A binder for this site has to cover a nonpolar stretch of helical surface while accommodating the charged side chains around its rim. The target is a GNAT family acetyltransferase from an unclassified Sarcina, possibly one domain of the full protein.

Target sequence: MYMYIKKAEKKDLDVLANAAATCFPAAEAASKERIEGRLSVYPDYFWIGRDEFHELVCYAAGPVTKEGTLTDNMYADPSVHDPNGDWQMIFSLCTMPEYRHKGMAALLLQRVISQAEEAGRKGVVLACKEHMIPYYERFGFVNEGLSESKHGGATWYQMRLTFDEDYYLARMFQVSDNPDDNIQAIENAVWNLLC

The starting design is a 91-residue minibinder that meets the target with two helices: SEALEDELEFLKDIRHALKFKHIIAKLAIRLSKALIKENKKNPDSEDSKRRIKTLKALLKQLKKIKASLEEDIEEVENEEAEVRAEIKKQQ

Every structure and outcome here is a computer prediction, and none is a measurement. Each trial edits the current lead and is compared with it. Residues numbered above 100 belong to the target, and lower numbers belong to the binder unless marked otherwise.

A25→M in helix 1, together with Q61→F in helix 2, makes predicted binding much weaker. Originally A25 only grazes the target's L193, and Q61 grazes V190 and L194. The edited binder cannot be placed reliably, so there are no new contacts to read. The larger side chains may lack room, but either edit could be responsible.

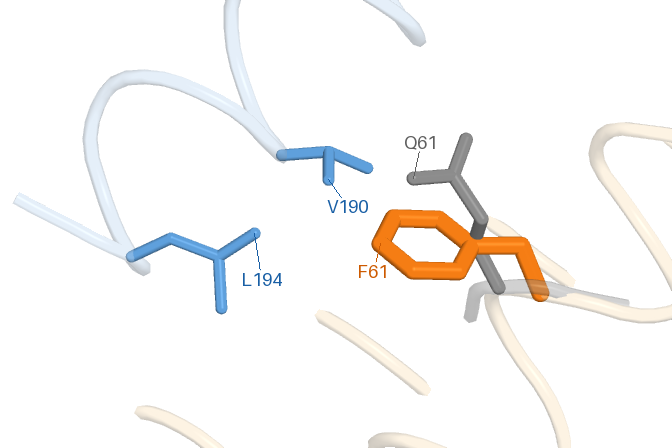
Q61→F beside target V190 and L194, with the old side chain in gray, the new one in orange and target residues in blue. Throughout, dashed lines are the polar contacts of just the one model drawn; the text counts only contacts that most of the models share.

F20→Y, in helix 1, is probably indistinguishable from the current lead in predicted affinity. The phenylalanine rests against the target's Y168 and R171, whereas the tyrosine lies against M172, and the salt bridge from K26 to E165 disappears. The added hydroxyl seems to rearrange contacts without a net benefit, and the edit is not kept.

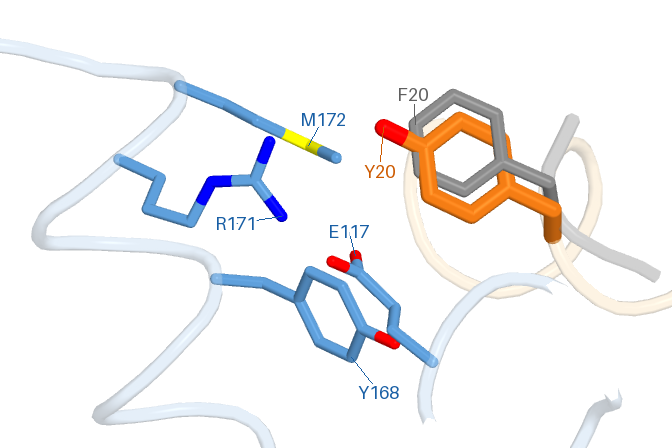
F20→Y with target E117, Y168, R171 and M172.

With K26→R and L55→F introduced, computed affinity falls sharply. In the current lead, K26 on helix 1 forms a salt bridge with the target's E165, and L55 on helix 2 sits against I183. No dependable complex emerges for the variant. Arginine preserves the charge, which makes the bulky ring the more natural suspect, but the trial does not separate the two.

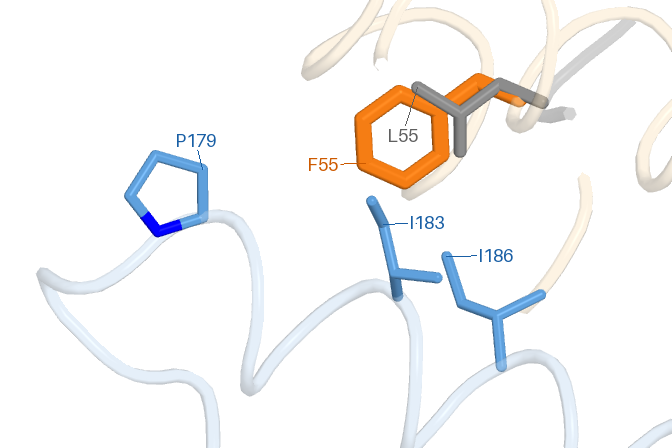
L55→F with target P179, I183 and I186.

L27→A, in helix 1, makes predicted binding much stronger. The leucine touches the target's E165, Y168 and F173, while the alanine sits against Y168 and L169. I23 loses Y168, but farther along the helix D13 gains a salt bridge with R111, and the binder's E2 gains one with the target's K6. The smaller side chain plausibly lets the whole helix settle differently, bringing distant charges into reach. This design becomes the current lead.

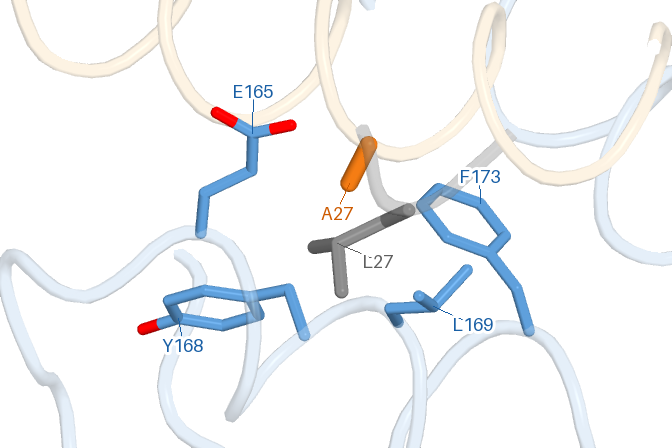
L27→A with target E165, Y168, L169 and F173.

The pair A17→M and F20→R, both in helix 1, is predicted to bind more tightly than the current lead. Position 17 only brushes the target's Q110 with either side chain. F20, which in the current lead lies against G140, L161 and Y168, gives way to an arginine that runs along I113 and L161 and hydrogen bonds to Q110 and the backbone of F139. D13 also gains a backbone hydrogen bond with Q110, and I24 picks up M172.

Arginine's long stem and polar tip appear to suit this mixed surface, although neither edit is tested alone. Both are carried forward with A27.

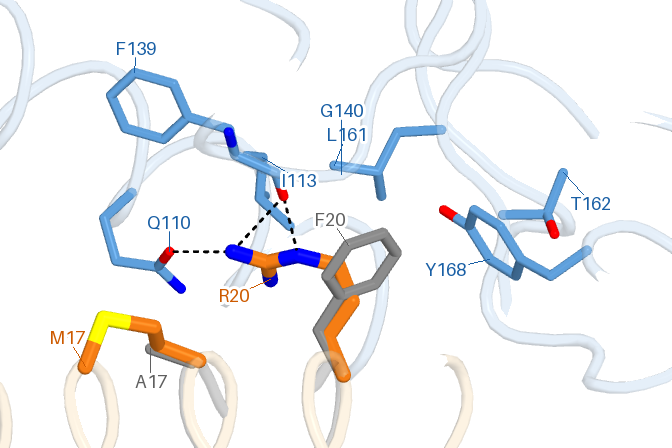
F20→R and A17→M with target Q110, I113, F139, L161 and Y168.

With I24→L introduced in helix 1, modelled affinity drops. The isoleucine nestles among the target's Y168, M172, F173 and L193. Leucine keeps the last two and reaches A189, but gives up Y168 and M172, while R20 loses its contacts with Q110 and I113. The two side chains are equally large and similarly nonpolar, so the position of the branch probably matters. I24 stays.

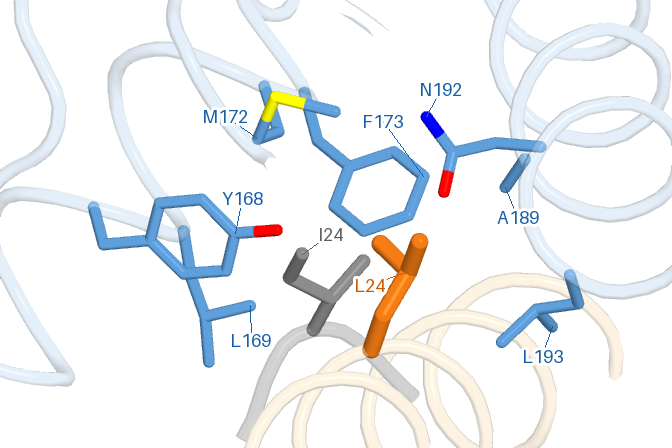
I24→L with target Y168, M172, F173, A189 and L193.

D13→N and A28→V, both in helix 1, together make predicted binding weaker. Asparagine retains the hydrogen bonds with the target's Q110 and S114 but, being neutral, loses the salt bridge to R111, which E9 takes up. Valine meets I186 and A189 where alanine touched F173, and I24 and A27 also lose F173. Either the missing charge or the displacement from that ring could explain the result. Neither edit is kept.

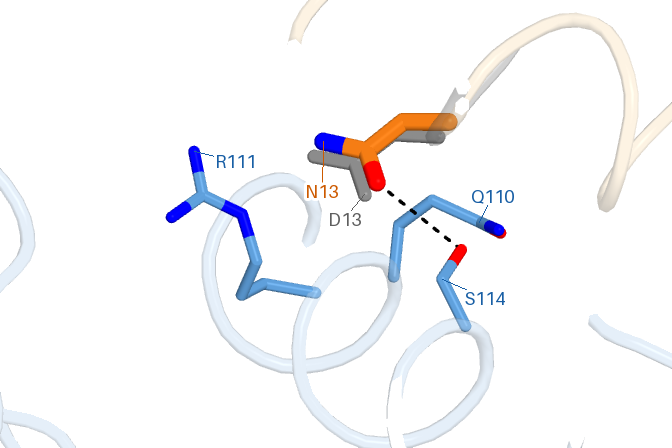
D13→N with target Q110, R111 and S114.

I65→E, in helix 2, is expected to bind far more loosely than the current lead. Isoleucine covers the target's L193 and L194, and glutamate keeps only L194. A carboxylate beside these leucines probably gives up hydration with no partner to compensate. A new salt bridge from R20 to E117 does not offset the loss, and I65 stays.

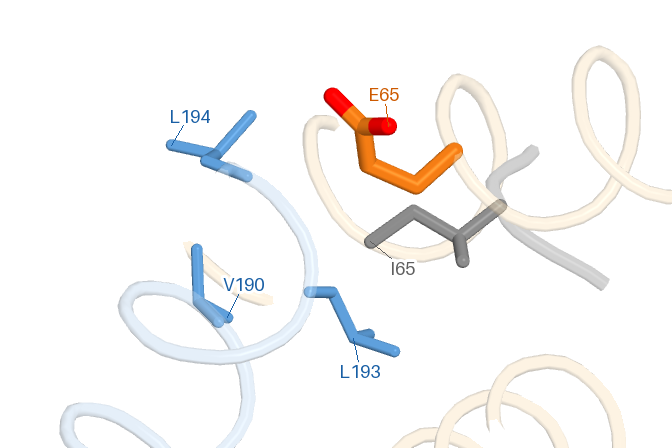
I65→E with target V190, L193 and L194.

With A27→M introduced, computed affinity falls. In the current lead the alanine fits against the target's Y168, L169 and F173, but methionine touches only F173. Elsewhere on helix 1, I23 loses F163 and H16 loses its close fit against E118. The longer side chain may hold the helix away from the surface, so that more atoms yield less contact. A27 is retained.

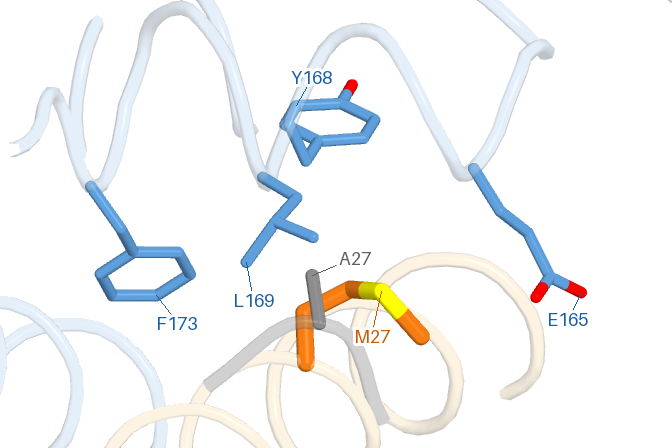
A27→M with target E165, Y168, L169 and F173.

S32→A, in helix 1, makes predicted binding no different. Both side chains have only a glancing contact with the target's I186. The serine hydroxyl apparently contributes little at this edge of the interface, and the current lead stands.

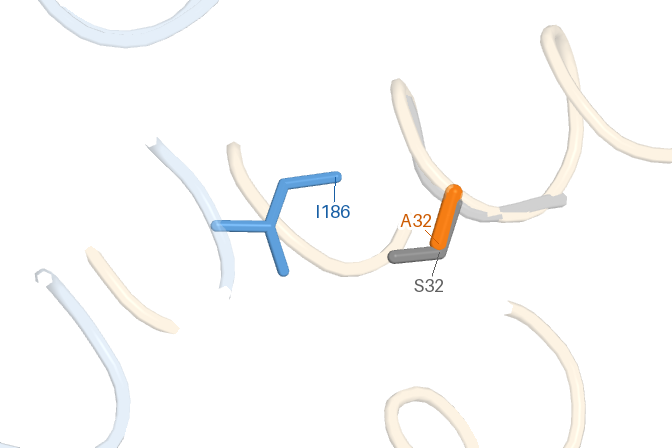
S32→A beside target I186.

The combination of D13→E and R51→G probably binds more loosely than the current lead, by prediction. Glutamate keeps the salt bridge with the target's R111 and the backbone hydrogen bond with Q110, but loses the hydrogen bond to S114. On helix 2, glycine gives up the arginine's salt bridge with D180 and its contact with P179, and hardly reaches I183. Glycine also tends to destabilize helices. That looks like the larger sacrifice, though the edits are not separated, and both are dropped.

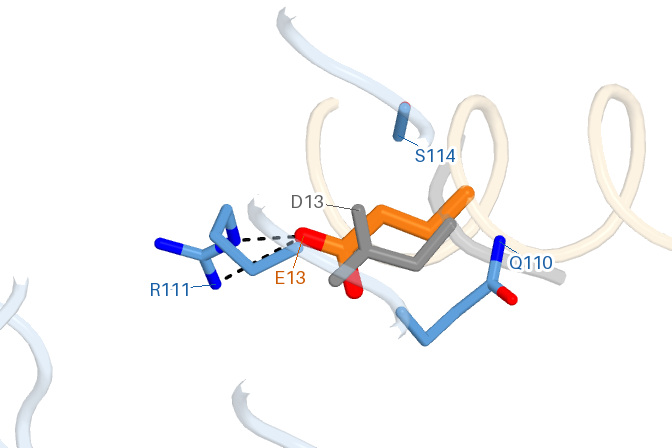
D13→E with target Q110, R111 and S114.

With A27→L and L31→K introduced in helix 1, modelled affinity holds steady. Leucine at 27 keeps the target's L169 and F173 and exchanges Y168 for E165. Lysine at 31 loses L169, but still lies along F173 and I186 and adds a hydrogen bond to Q174. I24 loses Y168 and F173.

The tie is surprising given the earlier gain from removing L27, and the contacts do not fully explain it. K31 may compensate, or the edits since made at 17 and 20 may change what position 27 tolerates. The current lead is unchanged.

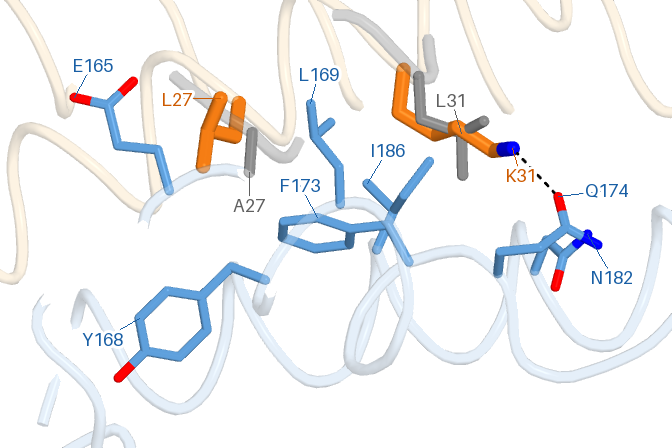
L31→K and A27→L with target E165, L169, F173, Q174 and I186.

I24→N makes predicted binding weaker. Asparagine forms a hydrogen bond with the target's Y168, but abandons the isoleucine's nonpolar contacts with Y168, M172, F173 and L193. As with leucine here, R20 loses Q110 and I113. This suggests that isoleucine both fills the hydrophobic patch and helps position the neighboring turn of helix. The edit is discarded.

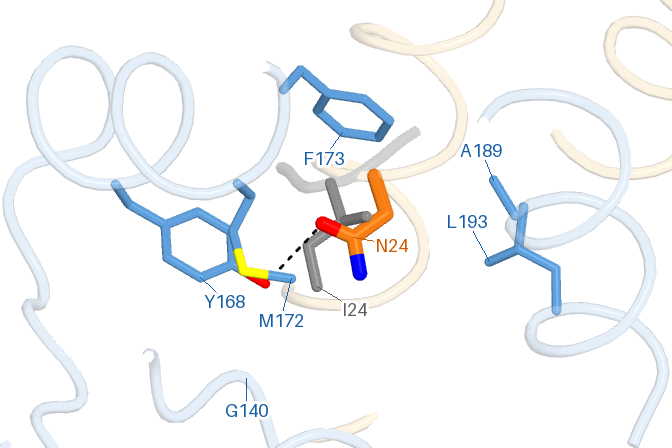
I24→N with target Y168, M172, F173 and L193.

I24→L paired with L55→R is expected to be far looser than the current lead. Leucine at 24 again trades the target's Y168 and M172 for A189. Arginine at 55 still touches I183, but brings a charge to a nonpolar contact. Since I24→L alone costs less on the same design, L55→R probably adds a penalty of its own. Neither is kept.

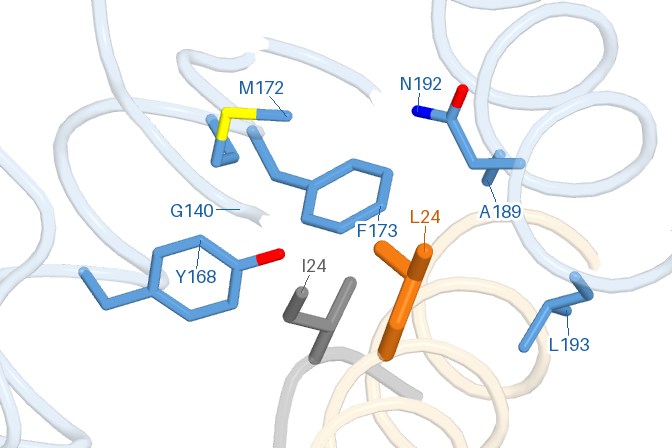
I24→L with target Y168, M172, F173, A189 and L193.

With L55→V and L58→E introduced in helix 2, computed affinity declines. Valine keeps the contact with the target's I183. Glutamate, like the leucine it replaces, lies against I186 and E187, and it also reaches V190, but it puts a negative charge close to that of E187. Repulsion is a likely cause, though the shorter valine may contribute. Both leucines stay.

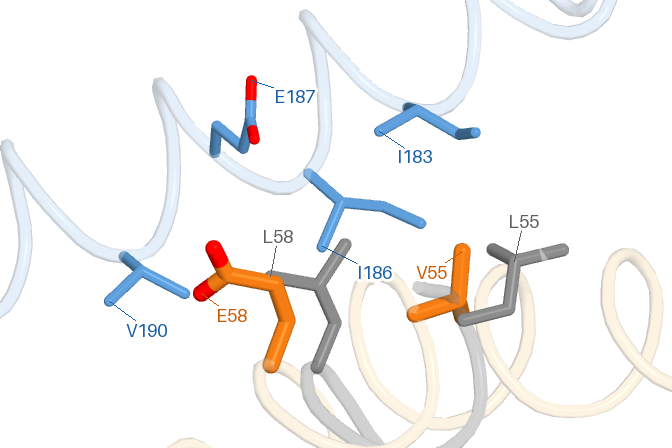
L58→E and L55→V with target I183, I186, E187 and V190.

The best design overall carries L27→A, A17→M and F20→R. It is predicted to bind much more strongly than the starting design, with a confidently modelled interface.

Final sequence: SEALEDELEFLKDIRHMLKRKHIIAKAAIRLSKALIKENKKNPDSEDSKRRIKTLKALLKQLKKIKASLEEDIEEVENEEAEVRAEIKKQQ

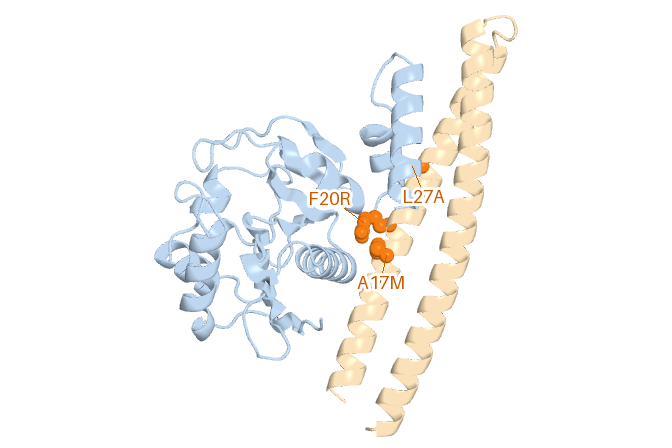
The final complex, with the target in pale blue, the binder in pale orange and side chains that differ from the start as orange spheres.

The predictions favor a binder with a closely fitted nonpolar center. On helix 1, that means isoleucine at 24 against the target's Y168, M172, F173 and L193, where both leucine and asparagine do worse. Alanine is favored at 27, although leucine ties when accompanied by K31. On helix 2, the favored design lays L55, L58, L62 and I65 along the target's I183, I186, V190, L193 and L194.

Around that center, the predictions favor complementary polar groups: D13 facing the target's R111 and S114, K26 and R30 facing E165, and R50 and R51 facing D180. R20, adopted together with M17, offers a nonpolar stem to I113 and L161 and hydrogen bonds to Q110 and the F139 backbone. Position 32 accepts serine or alanine equally.

The clearest thing to avoid is charge on the nonpolar face of helix 2, as shown at 65 and suggested at 55 and 58. Added bulk at 25, 28, 55 or 61 and removal of the charge at 13 or 51 also accompany weaker predicted binding, though only in paired edits.